Target, metallothionein: MEVQLKSEITCPNCGHKKVEEMPTESCQFFYECENCKEVIRPNEGDCCVYCSFGSVKCPSIQKKESCC

Starting antibody Fv, with heavy (HC) and light (LC) chains each numbered sequentially: VH: QVQLVQSGAEVKKPGASVKVSCKASGYTFTDYFINWMRQAPGQGLEWMGWIDPTRGNTKYADKFQGRVTFTLDTSISTAYMELSRLRSDDTAVYYCARLENSYLYLDYWGQGTLVTVSS VL: DVVMTQSPLSLPVTLGQPASISCRSSQSLTYNSGNTLLHWYLQKPGQSPQLLIYKVSSRASGVPDRFSGSGSGTDFTLKISRVEAEDVGVYYCMQVFGEKFTFGQGTKLEIK

Structure prediction before any mutation:
Amino acid sequence: MEVQLKSEITCPNCGHKKVEEMPTESCQFFYECENCKEVIRPNEGDCCVYCSFGSVKCPSIQKKESCC
Amino acid sequence: QVQLVQSGAEVKKPGASVKVSCKASGYTFTDYFINWMRQAPGQGLEWMGWIDPTRGNTKYADKFQGRVTFTLDTSISTAYMELSRLRSDDTAVYYCARLENSYLYLDYWGQGTLVTVSS
Amino acid sequence: DVVMTQSPLSLPVTLGQPASISCRSSQSLTYNSGNTLLHWYLQKPGQSPQLLIYKVSSRASGVPDRFSGSGSGTDFTLKISRVEAEDVGVYYCMQVFGEKFTFGQGTKLEIK
Repeated sequence: MEVQLKSEITCPNCGHKKVEEMPTESCQFFYECENCKEVIRPNEGDCCVYCSFGSVKCPSIQKKESCC
Repeated sequence: QVQLVQSGAEVKKPGASVKVSCKASGYTFTDYFINWMRQAPGQGLEWMGWIDPTRGNTKYADKFQGRVTFTLDTSISTAYMELSRLRSDDTAVYYCARLENSYLYLDYWGQGTLVTVSS
Repeated sequence: DVVMTQSPLSLPVTLGQPASISCRSSQSLTYNSGNTLLHWYLQKPGQSPQLLIYKVSSRASGVPDRFSGSGSGTDFTLKISRVEAEDVGVYYCMQVFGEKFTFGQGTKLEIK
């Protein structure tokens, strides 16, 4: 299965959408929305913002590994 | 008015554990992450990790993974750092600090806790 | 992990003269909205560290305007236009990228 590296993240504060290229060597726990400037964090139980607010899960989860 | 007050100095033998407390006041404790750092004598700052008091999540620096545990007692606005299997090179001043929410800088620091590990 | 490298590690400066401290990261720190969350701290002798500059160039409250920060990508600089006796201490850059944080090794500023 091919790992997708691009994810459309939706800001939970303002609804702004942006396609991001996800990191493959680390977790993205802190993410700053370019529109509202809010630093967002994952939902409870998720370890990365893409798992919480992205169109696809982070690369580690796609590969059926543990949280980044 | 924001203040982080740490527990007192500790002397430990190799192989023991130490638990340092960090009592917060002057703000809503659960609104901010607490970070832990250490500084060996004459050396630079070393980041150990953070704890999210809202979610209970932790992140540890790789160097300390498996030896360090961060915990909380929200009823008394206190964070704890426990380091196990101590070695002499764990001798350091240990700091807690609050992580500011917007730009993620360490805005208030505890006074530091000296932990000495000697045989 | 991101490695932060400071230079110089020791910086003796004549009172009233400028000082410059470099901080380099092992990878770019700029994929969050174009902003860079790189911060500078000063640890004065016998004290806990204190915030000096946040987000590359913004001075913390109470920090004199003789302190300035700049940089982008992997290269960052802290400048003091005229060093005063109270500026003695160790300066640290810190990166906040993703989930793990990293300090530089520190630069000890002394009056010579």

However plausible they look, all structures and binding effects here are computed predictions, not measurements.

HC Phe33 and Trp50 both rest against target Phe29 and Phe30, and Phe33 also meets target Arg41. What does HC p.Phe33Trp + p.Trp50Phe do?

Prediction: The design ranks worse than the start, which remains the current lead. No reliable bound structure emerges. Both positions are still aromatic, so ring size and placement probably matter, though neither edit can be blamed alone.

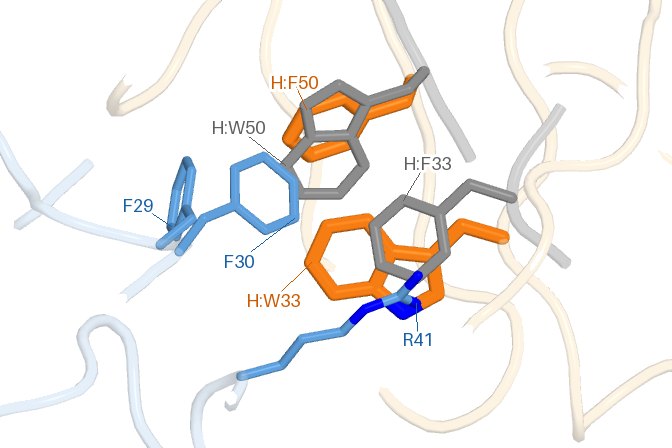
HC p.Phe33Trp + p.Trp50Phe, with old side chains gray, new ones orange, and target Phe29, Phe30 and Arg41 blue. Only one of the repeated predictions is pictured each time, with dashes for its possible hydrogen bonds; the discussion ignores those that don't recur across predictions.

HC Leu104 touches target Phe30 and Val39, and LC Phe101 touches the same Phe30. How does HC p.Leu104His + LC p.Phe101Gly fare?

Prediction: Predicted affinity falls, and the binding geometry is uncertain. One edit adds polarity and the other deletes a ring, so either could reduce the hydrophobic cover around target Phe30.

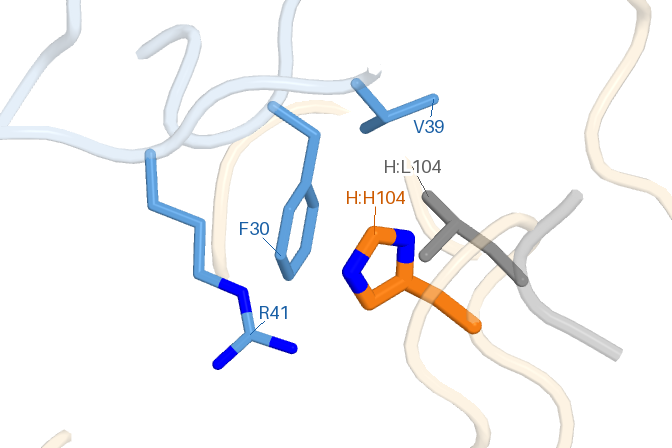
HC p.Leu104His beside target Phe30, Val39 and Arg41.

What if HC p.Trp50Val puts a small, branched residue in place of the CDR-H2 ring lying against target Phe29 and Phe30?

Prediction: The design is predicted to bind more weakly, with no dependable placement on the target. Valine is hydrophobic but probably too short to span both phenylalanines.

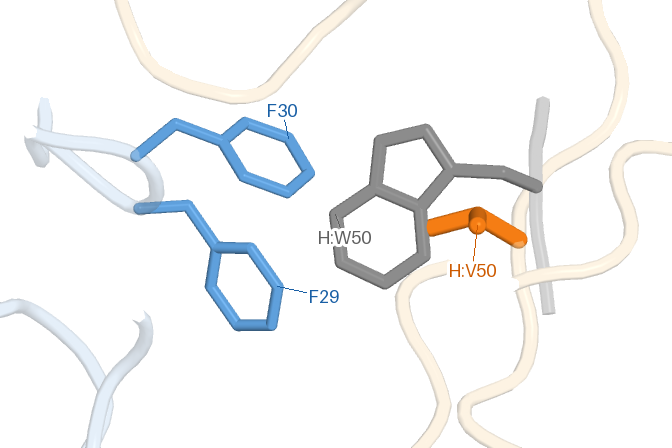
HC p.Trp50Val beside target Phe29 and Phe30.

What happens when HC p.Leu104Gly removes the CDR-H3 side chain that contacts target Phe30 and Val39?

Prediction: Predicted binding is weaker, and new contacts cannot be assigned. Glycine likely leaves a gap over this nonpolar patch and may loosen the loop.

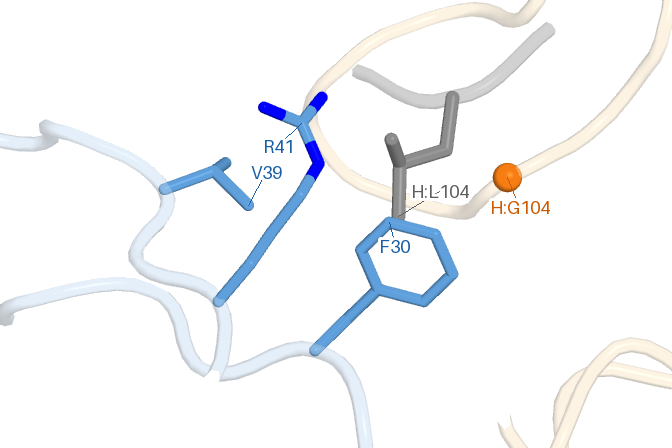
HC p.Leu104Gly with target Phe30, Val39 and Arg41.

LC Gly34, in CDR-L1, has no consistent contact with the target. What follows from LC p.Gly34Ser?

Prediction: Predicted affinity rises, and this design becomes the current lead. The serine only grazes target Glu32, too little to explain the gain. It may instead restrict the loop's flexibility.

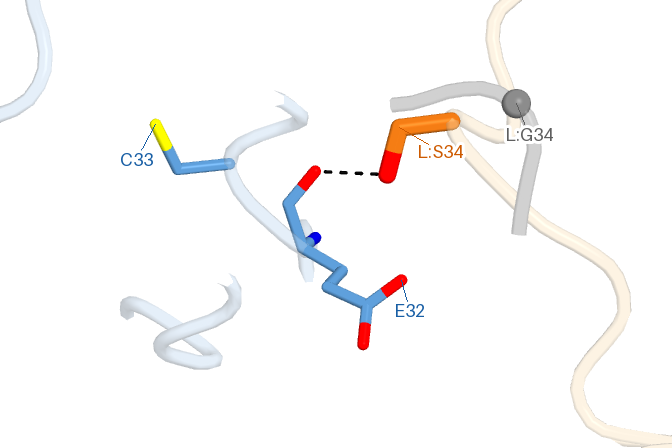
LC p.Gly34Ser near target Glu32 and Cys33, with the old binder laid onto the new pose.

HC Ser102, in CDR-H3, just brushes target Val39. How does HC p.Ser102Leu compare with the current lead?

Prediction: It ranks far worse and yields no trustworthy complex. Although leucine suits a valine neighbour chemically, this spot may have room only for a small residue.

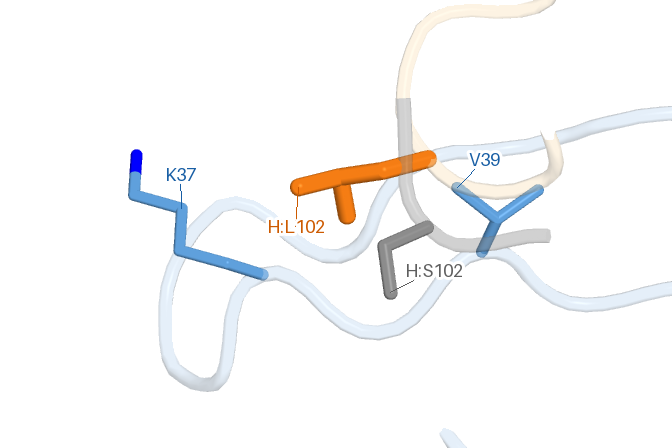
HC p.Ser102Leu near target Lys37 and Val39.

LC Glu99, in CDR-L3, leans on target Cys27. What is the effect of LC p.Glu99Val?

Prediction: Predicted affinity falls sharply, leaving the interface unresolved. Losing the acidic group, or adding a branch close to the backbone, may disturb this loop's fit.

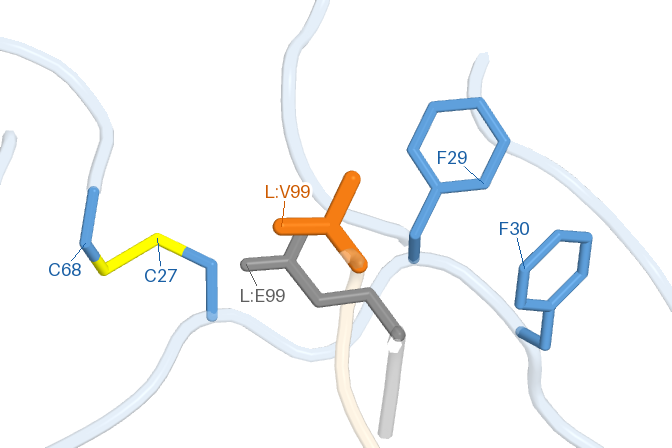
LC p.Glu99Val with target Cys27, Phe29, Phe30 and Cys68.

What about HC p.Trp50Val + LC p.Glu99Tyr, replacing the tryptophan against target Phe29 and Phe30 and the glutamate against target Cys27?

Prediction: Predicted binding is much weaker, with no clear bound arrangement. The HC edit was already unfavorable alone. The larger drop hints that tyrosine adds a cost, although the two designs were compared with different leads.

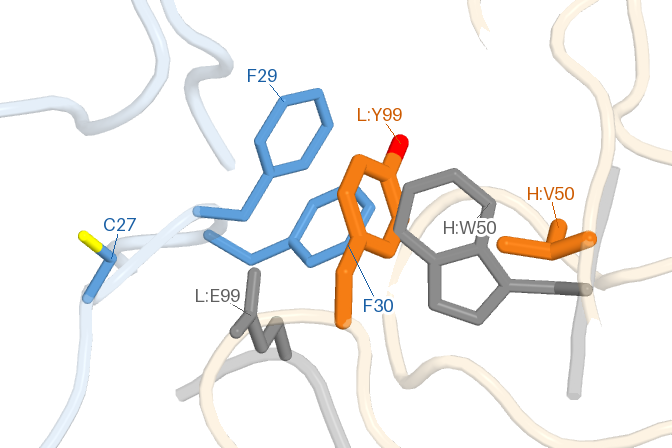
HC p.Trp50Val + LC p.Glu99Tyr with target Cys27, Phe29 and Phe30.

In the current lead, HC Phe33 of CDR-H1 contacts target Phe29 and Phe30. What does HC p.Phe33Trp do by itself?

Prediction: The design ranks worse. Tryptophan keeps both contacts and reaches target Arg41, to which HC Asn101 gains a hydrogen bond. However, target Phe30 loses its packing with HC Trp50 and its backbone hydrogen bond with LC Gly98. LC Phe97 instead bonds backbone to backbone with target Phe29, and LC Glu99 shifts from target Cys27 to Phe29. The larger ring seems to push the interface into a poorer fit.

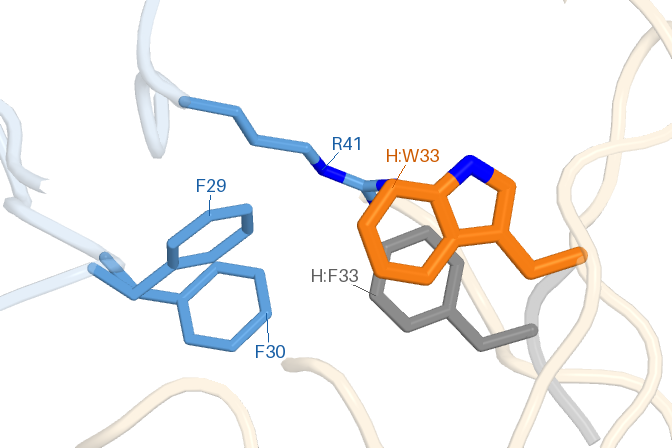
HC p.Phe33Trp beside target Phe29, Phe30 and Arg41.

LC Asn32, in CDR-L1, sits against target Glu20. How does LC p.Asn32Pro fare?

Prediction: Predicted affinity is about the same, and the edit is not kept. Proline touches target Glu20 and Gln28, while LC Glu99 picks up target Phe29. These added contacts apparently bring little net benefit.

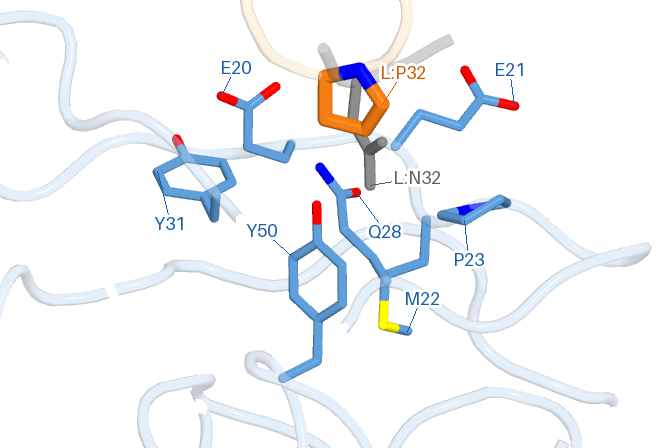
LC p.Asn32Pro among target residues including Glu20, Glu21, Pro23 and Gln28.

What if HC p.Leu104Trp enlarges the side chain facing target Phe30 and Val39?

Prediction: The design is predicted to bind far more weakly and cannot be placed with confidence. Tryptophan probably crowds the site. Since glycine also ranks worse, the position appears to need a hydrophobic residue of about leucine's size.

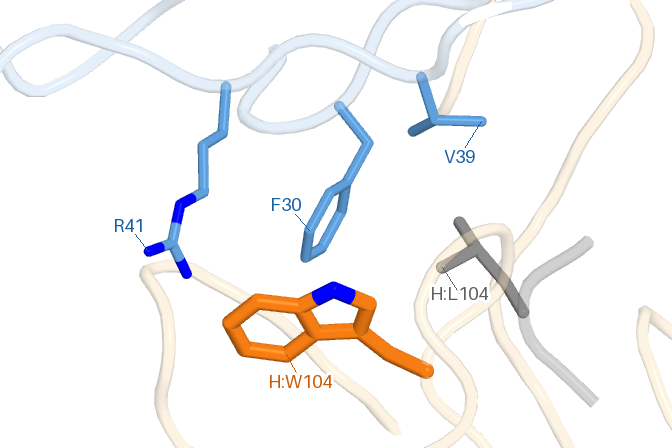
HC p.Leu104Trp with target Phe30, Val39 and Arg41.

HC Arg55, in CDR-H2, hydrogen-bonds to the backbone of target Pro42. What comes of HC p.Arg55Leu?

Prediction: Predicted affinity falls, and the new contacts are uncertain. Leucine's side chain cannot donate that bond. This loss may outweigh any relief from the like charge of target Arg41, which lies close by in the starting complex.

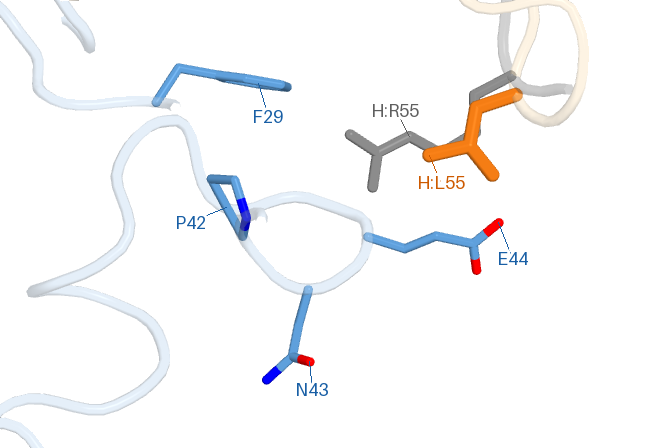
HC p.Arg55Leu near target Phe29, Pro42, Asn43 and Glu44.

LC Leu37, in CDR-L1, makes no lasting target contact. What does LC p.Leu37Phe do?

Prediction: Predicted binding is stronger, so the edit joins LC Ser34 in the current lead. The ring lies against target Glu32 and Val39, probably filling space that leucine leaves open.

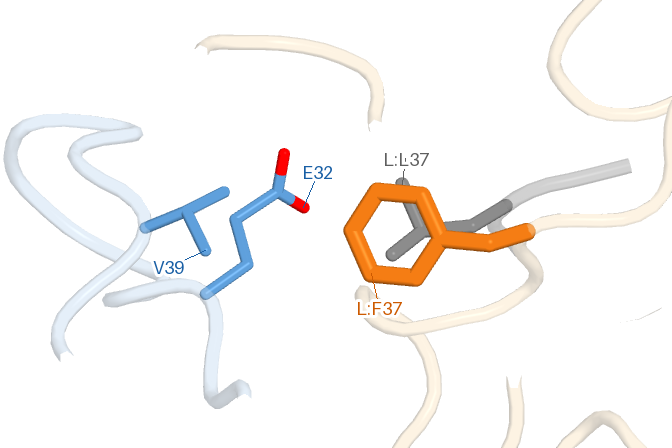
LC p.Leu37Phe beside target Glu32 and Val39.

LC Glu99 now touches target Cys27 and Phe29 and shares a backbone hydrogen bond with that cysteine. How does LC p.Glu99Asp compare?

Prediction: The design is predicted to bind more tightly and becomes the current lead. Aspartate keeps the backbone bond and the contact with target Phe29 but gives up packing against Cys27. A shorter acid may fit more comfortably while retaining the charge that valine and tyrosine lack, though no salt bridge appears here.

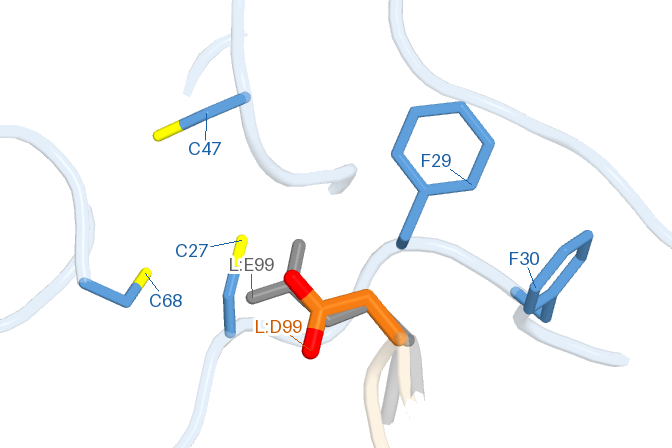
LC p.Glu99Asp among target Cys27, Phe29, Phe30, Cys47 and Cys68.

LC Thr30, in CDR-L1, has no regular partner on the target. What follows from LC p.Thr30Pro?

Prediction: The ranking is essentially unchanged, and the current lead stays. Proline finds no stable partner either, and the loop seems to tolerate it.

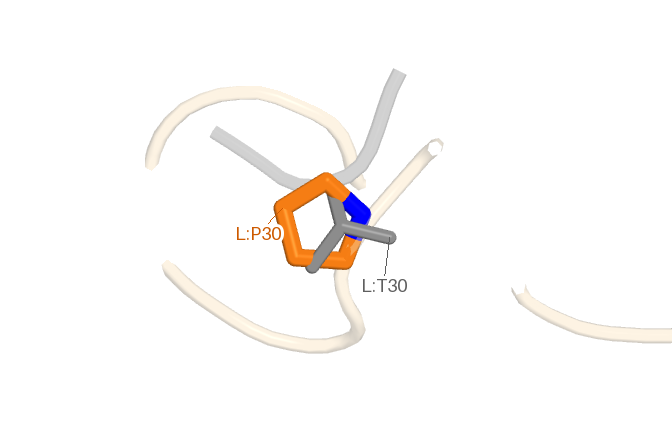
LC p.Thr30Pro, with no target residue near enough to draw.

HC Thr54, in CDR-H2, lacks a persistent target contact, while HC Asn101, in CDR-H3, skims target Val39 and Arg41. What does HC p.Thr54Glu + p.Asn101Leu do?

Prediction: Predicted affinity rises, and both edits enter the current lead. The contacts do not explain why: HC Glu54 has no stable partner, HC Leu101 skims the same residues, and LC Ser33 loses a hydrogen bond to target Lys18. Longer-range charge effects or loop shape may contribute, but neither edit can be credited alone.

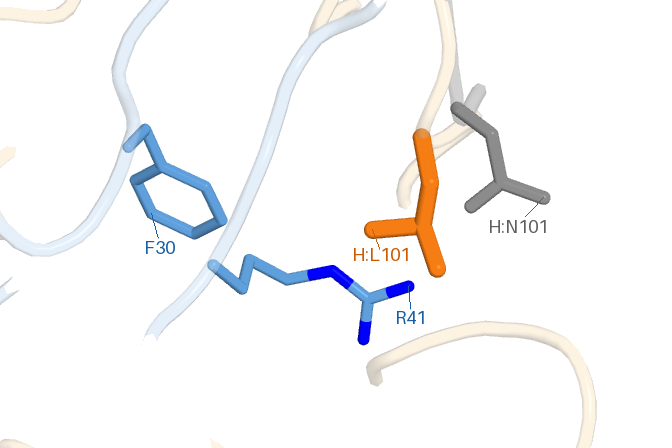
HC p.Asn101Leu near target Phe30 and Arg41.

The best design overall carries HC p.Thr54Glu + p.Asn101Leu and LC p.Gly34Ser + p.Leu37Phe + p.Glu99Asp. It ranks far better than the start, and its interface is modelled with confidence.

Its sequence: VH: QVQLVQSGAEVKKPGASVKVSCKASGYTFTDYFINWMRQAPGQGLEWMGWIDPERGNTKYADKFQGRVTFTLDTSISTAYMELSRLRSDDTAVYYCARLELSYLYLDYWGQGTLVTVSS VL: DVVMTQSPLSLPVTLGQPASISCRSSQSLTYNSSNTFLHWYLQKPGQSPQLLIYKVSSRASGVPDRFSGSGSGTDFTLKISRVEAEDVGVYYCMQVFGDKFTFGQGTKLEIK

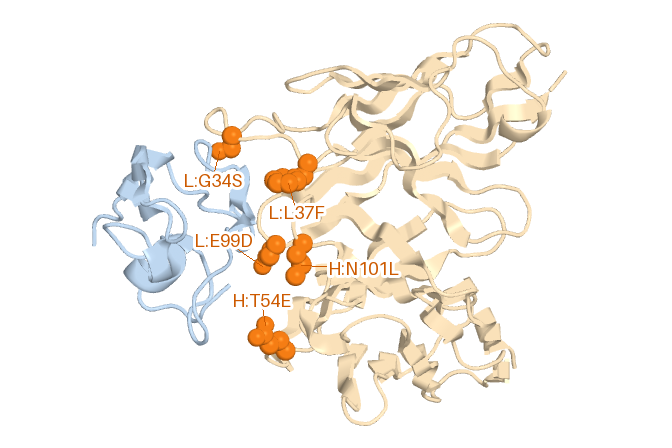
The final complex, with the target pale blue, the binder pale orange and side chains that differ from the start as orange spheres.

What does this target want from a binder?

The predictions favor closely fitted hydrophobic residues around target Phe29 and Phe30. HC Phe33 and Trp50 cover both rings, while HC Leu99, HC Leu104 and LC Phe101 meet Phe30. HC Leu104 also reaches target Val39, and an aromatic ring at LC 37 extends the packing across target Val39 and Glu32.

Around this core, they favor polar anchors. LC Gly98 and a short acid at LC 99 bond through their backbones to target Phe29, Phe30 and Cys27. HC Arg55 donates a hydrogen bond to target Pro42, and LC Lys55, never varied, forms a salt bridge with target Glu32. LC Ser34 and the pair HC Glu54 and Leu101 are favored for less clear reasons.

They disfavor added bulk at HC 33, 102 or 104, a much smaller residue at HC 50 or 104, and a hydrophobic replacement for HC Arg55 or the acid at LC 99.